# Side-chain replacements in a nanobody against a DUF5619 domain-containing protein

The surface covered by the nanobody consisted mostly of loops, with smaller contributions from strand and helix, and combined acidic side chains with a nonpolar patch of alanine, valine and proline. It belonged to a DUF5619 domain-containing protein from Pseudomonadota. All structures and outcomes described here were model-based predictions, untested by experiment.

Target sequence: MTEQDAAPSCPLPREPDYSGVEVVELHPDPSPKDYREAMELANRVADEKLGEHMLLSWYDRDRDFESPQHASECHVDSAVPGYVDYGLYHGAKLKVDIEDGRFVFFYMPVEL

Starting nanobody sequence: EVQLVESGGGLVQAGGSLRLSCVASGITRPLYNMAWYRQPPGNERDWVATIRLRSTDYADSVKGRFTVSRDNAKNTLYLQMNSLEPEDTATYYCWDPYRNIWGQGTLVTVSS

The two are predicted to dock like this:
Amino acid sequence: MTEQDAAPSCPLPREPDYSGVEVVELHPDPSPKDYREAMELANRVADEKLGEHMLLSWYDRDRDFESPQHASECHVDSAVPGYVDYGLYHGAKLKVDIEDGRFVFFYMPVEL
Amino acid sequence: EVQLVESGGGLVQAGGSLRLSCVASGITRPLYNMAWYRQPPGNERDWVATIRLRSTDYADSVKGRFTVSRDNAKNTLYLQMNSLEPEDTATYYCWDPYRNIWGQGTLVTVSS
């Protein structure tokens, strides 16, 4: 039996696949003070690109903090950050990257 | 505050060896996929090696001579350089692609 997705609740690590994900890179002036300001900017991009949307995951390099925090507990030797894996696994269609990885947000569209 | 600091560079004669270190500080999450690059004097930064969860990859020019490794308990990335040639003279940088941060570099000079 070859290795595959044998554990449904704890998939194996893989390289990120950004197929079908639009990437938007911002360098705002003035620079966002913190993740809250960055998130407001990213939400505006998500409104424009997706309309109704859901924030799936995000990262704040200032604190080295990611949300959701336990998304990567299955990856003993982490090759991929949990927020990246979680966002992509749950169907992200937009990545907003503020200041070269300082703040990163993954969104999916939602239907009303 | 997330920082990468390289060390271990210096002057070595052709055929010699050096081991470079890259220490990450200010992190609360583990290191992920990491890479080494080098910038020869007056040239652009060239890829040298990548370390992933279960694989490593090398530029053709260093394959068989350089080995990348890491110690997750110490948040440290290493580059073992053997059989050095004058063409290996460069400033060597480590790169964290997910945090998108670079170290300040360590100079390696290989004399004939």

In the starting model, the binder's three complementarity-determining loops all met the target: CDR1 around target D64, E66 and A79 to P81, CDR2 at target E15, D77 and A79, and CDR3 around target R61, P81 and D100. Each variant was made from, and compared with, the best design up to that point, called the parent sequence. Replacements always refer to the binder.

## 1. R29N, N33D, Y98F and I101Y

The binder bearing R29N and N33D in CDR1, with Y98F and I101Y in CDR3, was predicted to bind less well than the parent sequence. Binder R29 had formed a salt bridge with target E66, and binder Y98 had rested against target P16, V80 and P81. The variant could not be placed reliably, so its contacts and the share of each replacement remained unknown.

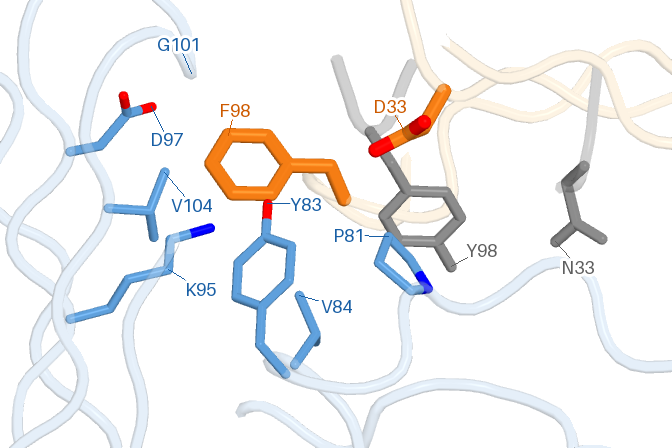
Y98F and N33D, with old side chains in gray, new ones in orange and target residues, including P81, Y83 and V84, in blue. In every panel, a dashed line is a polar contact in that particular model; a bond that most other predictions lack is treated as absent in the text.

## 2. N33Q, R54G, Y98F and N100E

The replacements N33Q, R54G, Y98F and N100E were made across the three loops, and the computed outcome was a large decline in binding. Binder N100 had lain against target D100, where a glutamate might be repelled by the like charge. Without a dependable model of the complex, this remained conjecture.

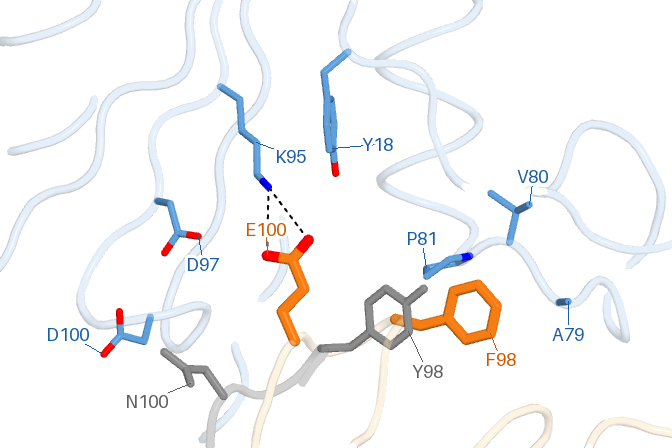
Y98F and N100E, shown with target V80, P81, D97 and D100.

## 3. G26Y, R29Q, L53K and Y98V

Against the parent sequence, G26Y and R29Q (CDR1), L53K (CDR2) and Y98V (CDR3) together lost heavily on predicted binding. They removed both the positive charge facing target E66 and the aromatic ring beside target V80 and P81. Either loss could have mattered, but neither was isolated, and the variant's placement was uncertain.

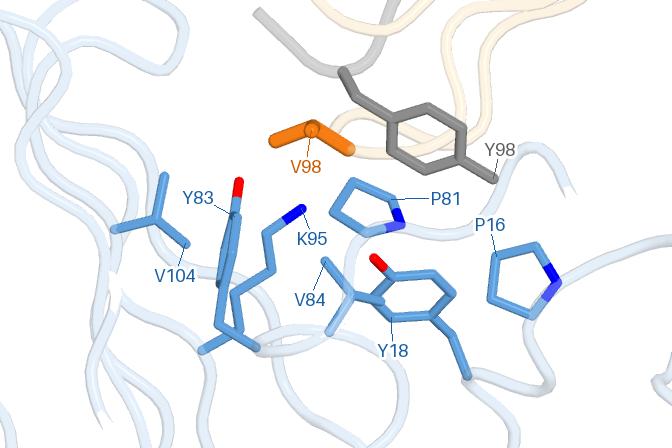
Y98V, shown with target P16, P81, Y83 and V84.

## 4. N33S, R52K, L53S and N100Q

Following N33S (CDR1), R52K and L53S (CDR2) and N100Q (CDR3), the target was predicted to be bound better than by the parent sequence. Binder S33 kept the main-chain pairing with target A79 and added a hydrogen bond from its hydroxyl to that residue's backbone. Binder S53 bonded to the backbone of target D77, which a leucine side chain cannot do, while binder K52 preserved the salt bridge to target E15.

Binder Q100, a methylene longer than asparagine, exchanged a hydrogen bond to the backbone of target D100 for one to target D97. Binder R99 also gained a hydrogen bond to target Y59. Better-matched polar contacts plausibly explained the gain, and all four replacements were carried forward.

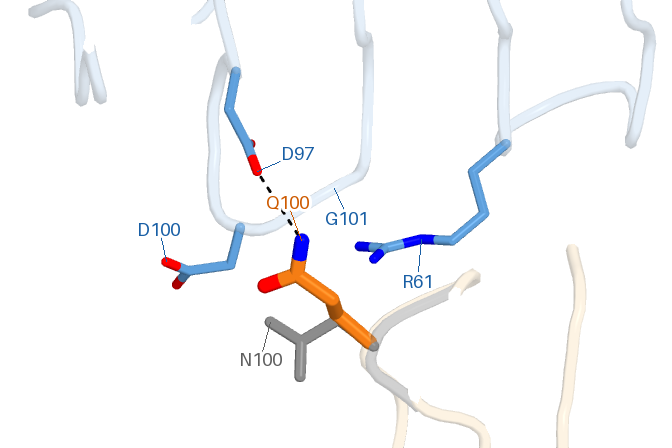
N100Q, shown with target R61, D97, D100 and G101.

## 5. Y98F

Modelled binding by the Y98F variant trailed that of the parent sequence. The CDR3 tyrosine had contacted target P16, V80, P81 and V84, whereas phenylalanine met target S72 and P81. The binder shifted, and its K52 lost the salt bridge to target E15. Since only a hydroxyl was removed, that group probably helped seat the ring, although no hydrogen bond from it to the target was apparent.

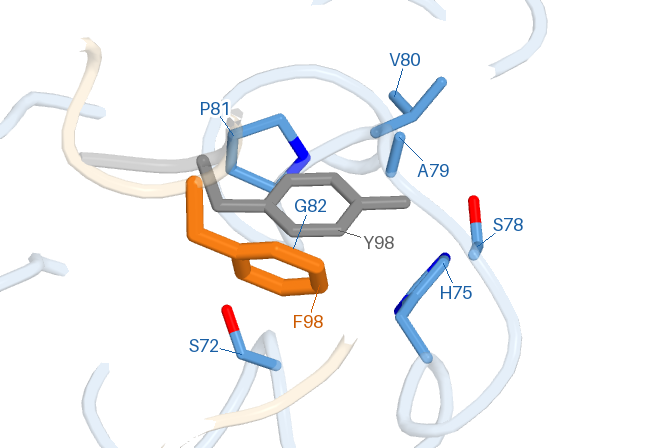
Y98F with target S72, V80 and P81, the old binder superposed on the new pose.

## 6. Y32D and S53R

The binder bearing Y32D in CDR1 and S53R in CDR2 was predicted to hold the target far more weakly than the parent sequence. Binder Y32 had covered target A79, V80 and P81, a nonpolar surface likely to suit a charged aspartate poorly. No trustworthy arrangement emerged, and a contribution from the arginine could not be excluded.

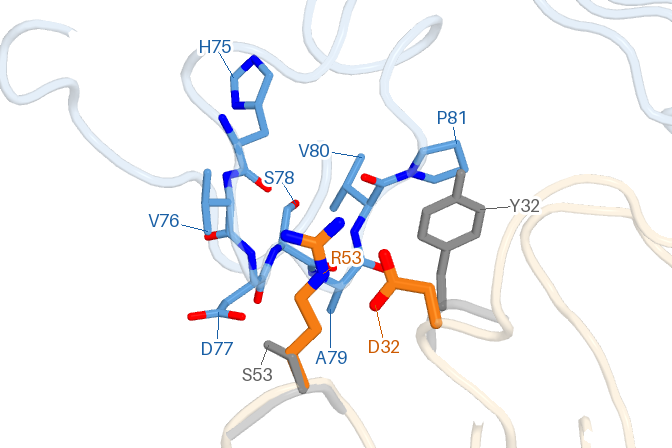
Y32D and S53R with target D77, A79, V80 and P81, the variant superposed on the earlier design's pose.

## 7. T28N and K52L

T28N was introduced in CDR1 and K52L in CDR2, and the predicted result was a decline in binding. Binder N28 kept its main-chain hydrogen bond to target D64, but its side chain bonded to the backbone of target R63 instead of D64. Binder L52, being uncharged, lost the salt bridge to target E15 and only grazed target R14. The lost charge pair seemed the likelier cause, though the replacements were not separated.

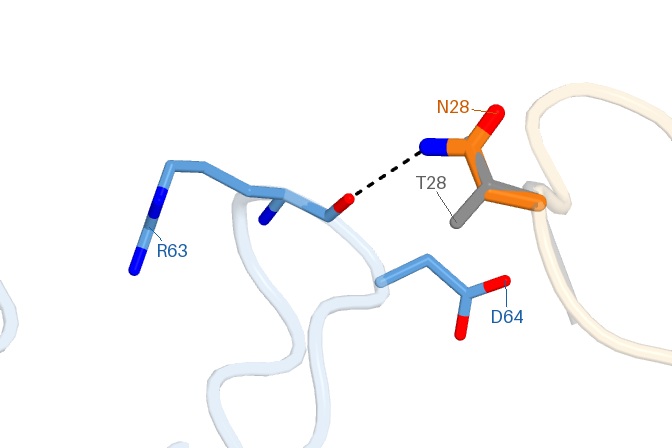
T28N, shown with target R63 and D64.

## 8. Y32R, S53Y, R54M and Y98F

Against the parent sequence, the combination of Y32R, S53Y, R54M and Y98F, spanning all three loops, fell far behind in computed binding. It altered both binder tyrosines that had leaned on target V80 and P81, which may have disrupted their shared packing. The model was too uncertain to reveal new contacts.

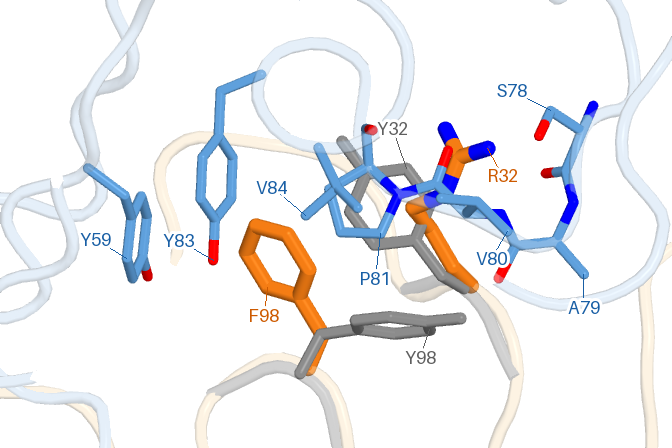
Y98F and Y32R with target A79, V80, P81 and V84, the variant superposed on the earlier design's pose.

## 9. R29N, Y32F, S33G and R54I

After R29N, Y32F and S33G in CDR1 and R54I in CDR2, the target was expected to be bound less well than by the parent sequence. Binder F32 retained the tyrosine's nonpolar contacts. However, binder N29 lost the salt bridge to target E66, binder G33 lost the hydrogen bonds to target A79, and binder I54 made no persistent contact. The polar losses in CDR1 offered the most plausible explanation.

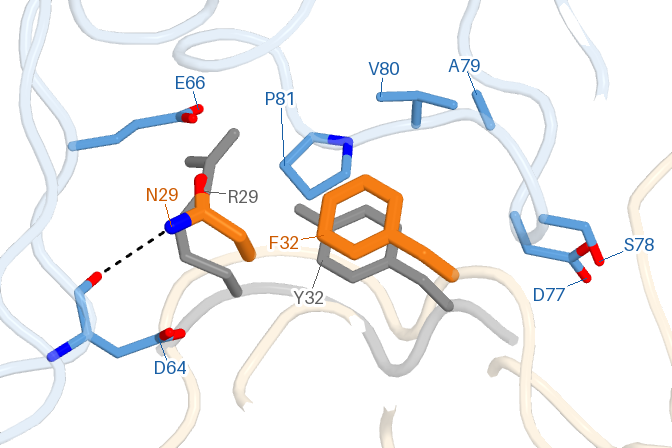
Y32F and R29N, shown with target D64, E66, A79 and P81.

## 10. I27H and S33R

Predicted binding by the CDR1 variant with I27H and S33R lagged far behind that of the parent sequence. Binder I27 had touched target D64, and binder S33 had bonded to the backbone of target A79. Arginine may have been too bulky for such a close approach, but no reliable complex was obtained to check this.

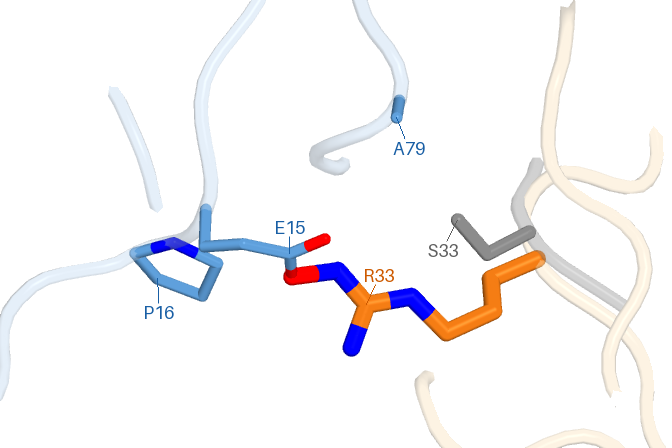
S33R, shown with target E15, P16 and A79.

## 11. P97L

The binder bearing P97L in CDR3 was predicted to bind better than the parent sequence. Neither residue made lasting contact with the target, and elsewhere binder S53 merely moved its packing from target D77 to A79. The contacts therefore did not explain the gain, although releasing proline's backbone constraint might have helped the loop settle. P97L was carried forward.

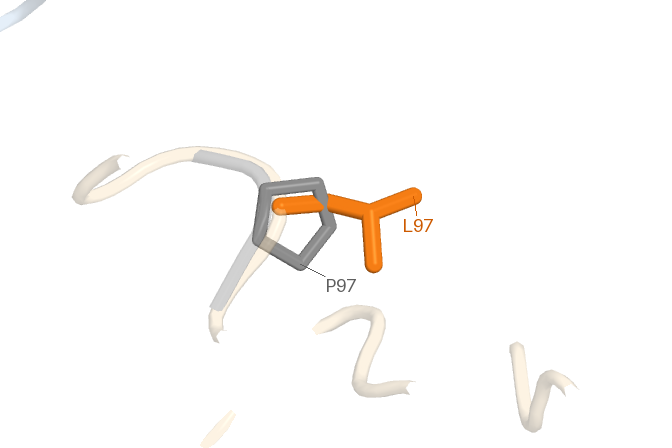
P97L, with no target residue close enough to be drawn.

## 12. S53Y

S53Y was made in CDR2, and computed binding was essentially unchanged. The tyrosine gave up serine's hydrogen bond to the backbone of target D77 but spread over target P13, D77, S78 and A79. Broader packing may have offset the lost bond. The parent sequence kept its serine.

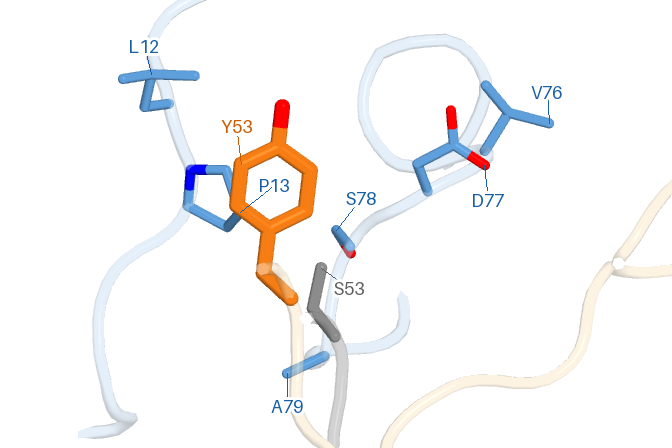
S53Y, shown with target P13, D77, S78 and A79.

## 13. Y98M

Against the parent sequence, Y98M in CDR3 lost by a wide margin on predicted binding. Methionine touched target P81 but no longer V80 or V84. Binder S33 also lost its main-chain pairing with target A79, although binder Q100 gained a backbone hydrogen bond to target R61. A flexible nonpolar chain apparently could not substitute for tyrosine's flat, hydroxyl-bearing ring.

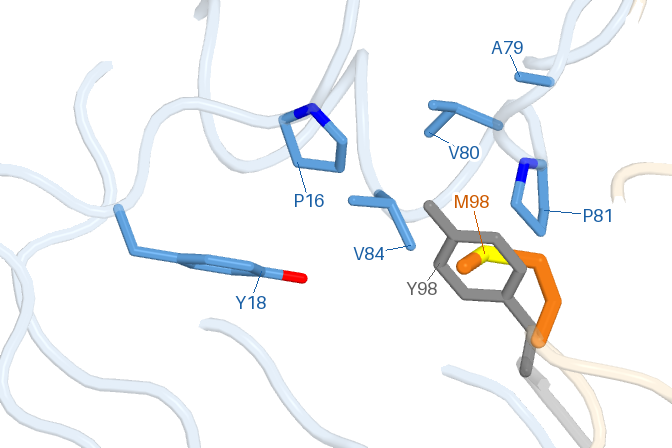
Y98M, shown with target P16, V80, P81 and V84.

## 14. T28Y, R54Q, Y98L and I101Q

Following T28Y (CDR1), R54Q (CDR2) and Y98L and I101Q (CDR3), the target was predicted to be bound much less well than by the parent sequence. The original side chains had supplied, respectively, a hydrogen bond to target D64, a salt bridge to target D77, cover for the nonpolar patch and contact with target R61. The variant's position was unresolved, though the earlier single replacements made loss of binder Y98 a likely contributor.

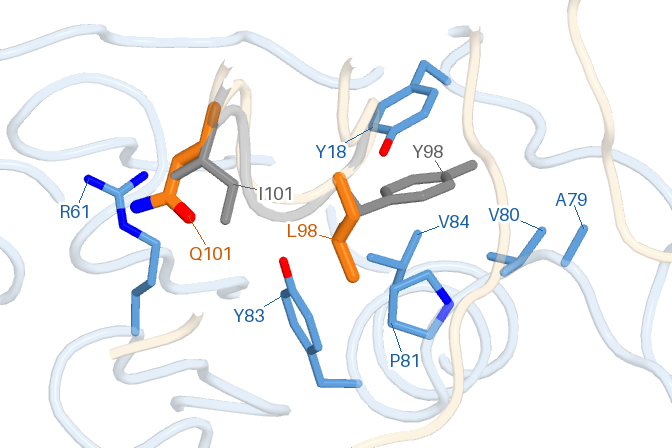
Y98L and I101Q with target R61, V80, P81 and V84, the variant superposed on the earlier design's pose.

## 15. Y32W and K52R

Modelled binding by the variant with Y32W in CDR1 and K52R in CDR2 surpassed that of the parent sequence. Binder W32 stayed on target A79 and P81 and left V80, while its larger ring system reached target Y59 and Y83. Binder R52 maintained the salt bridge to target E15, and binder R54 gained contact with target P13. The new aromatic packing was a plausible source of the gain, but its effect was not isolated. Both replacements were carried forward.

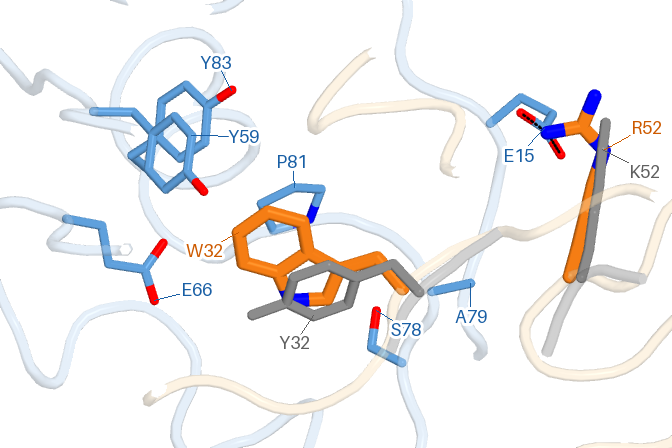
Y32W and K52R, shown with target E15, Y59, P81 and Y83.

## 16. R29N

The binder bearing R29N in CDR1 was predicted to bind far worse than the parent sequence. Arginine had lain along target D64 and E66, pairing its charge with the latter. With the short, neutral asparagine, the binder adopted a different orientation in which this residue bonded to target D100. The arginine thus appeared to anchor CDR1 on its acidic site.

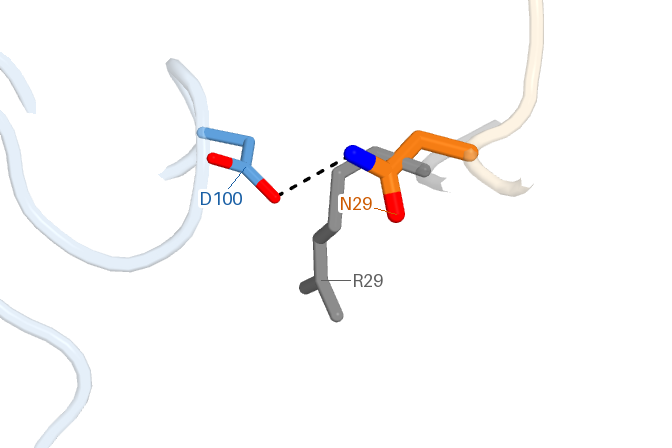
R29N with target D100, the old binder superposed on the new pose.

## 17. L31Y and S53N

L31Y in CDR1 was combined with S53N in CDR2, and the outcome was a steep decline in predicted binding. Binder position 31 only brushed target S78 before and after, while binder position 53 moved from target P13 and A79 to D77. Binder T28 gained a hydrogen bond to target D64, but binder R29 lost its backbone bond there, and binder R54 and Y98 lost touch with target P13 and V84, respectively. These scattered changes suggested a disturbed fit, attributable to neither replacement individually.

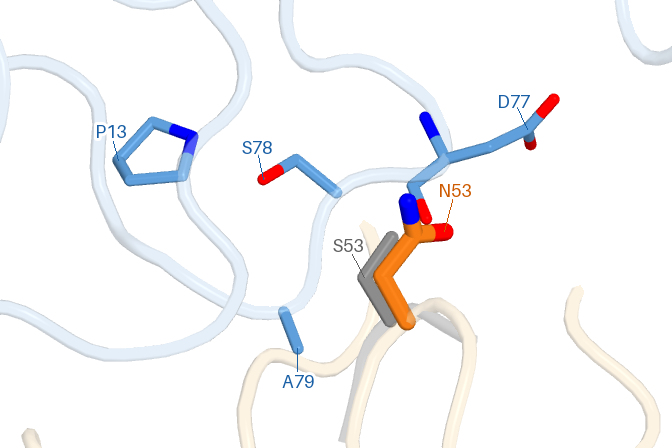
S53N, shown with target P13, D77, S78 and A79.

## 18. Q100R

Against the parent sequence, Q100R in CDR3 roughly tied on predicted binding. Arginine replaced the hydrogen bond to target D97 with salt bridges to target D97 and D100, while binder R54 lost contact with target P13. The cost of stripping water from charged groups may have cancelled the added attraction. Glutamine was retained.

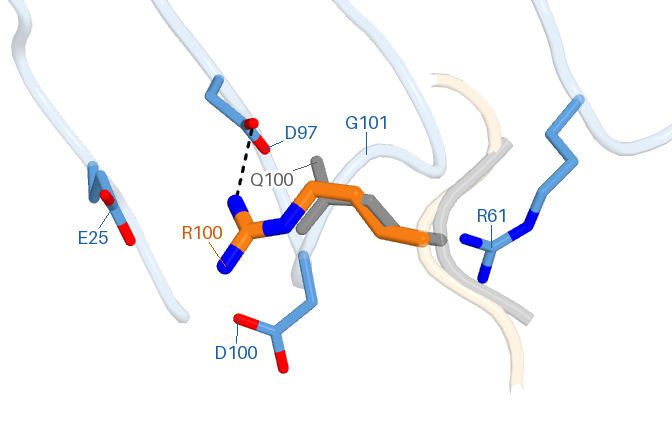
Q100R, shown with target R61, D97, D100 and G101.

## The final design and the target's preferences

The best design overall was variant 15, whose predicted binding was far better than that of the start and whose interface was modelled with confidence. It carried Y32W, N33S, L53S, P97L and N100Q, with binder position 52 restored to arginine.

Final nanobody sequence: EVQLVESGGGLVQAGGSLRLSCVASGITRPLWSMAWYRQPPGNERDWVATIRSRSTDYADSVKGRFTVSRDNAKNTLYLQMNSLEPEDTATYYCWDLYRQIWGQGTLVTVSS

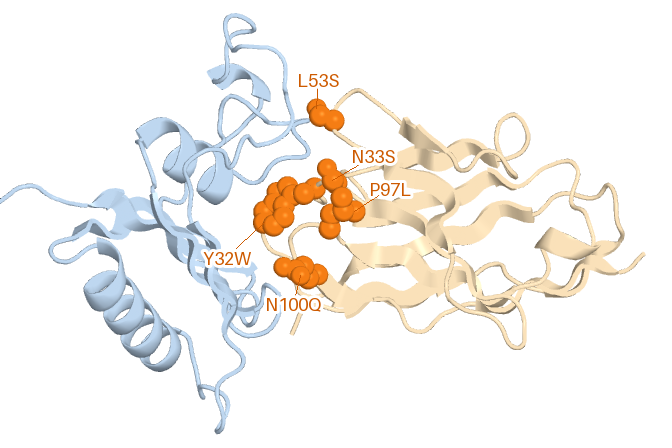
The whole final complex, with the target in pale blue, the binder in pale orange and side chains differing from the start as orange spheres.

The predictions favored aromatic cover of the target surface around P81, with tyrosine at binder position 98 and tryptophan at 32. Around this center they favored positive charges facing acidic residues: arginine at binder position 29 for target E66, and arginine or lysine at 52 for target E15. Binder T28 and R99 engaged target D64, although the latter was never varied.

The preferred design also had a small serine at binder position 33, bonded to the backbone of target A79, and leucine rather than proline at binder position 97. There was more latitude at binder position 53, which accepted serine or tyrosine, and at 100, where either glutamine or arginine reached target D97.

The predictions argued most clearly against replacing binder Y98, even with phenylalanine, and against exchanging binder R29 for asparagine. Charged residues at binder positions 32 and 33 and a nonpolar residue at 52 also appeared best avoided, though that evidence came only from combined replacements.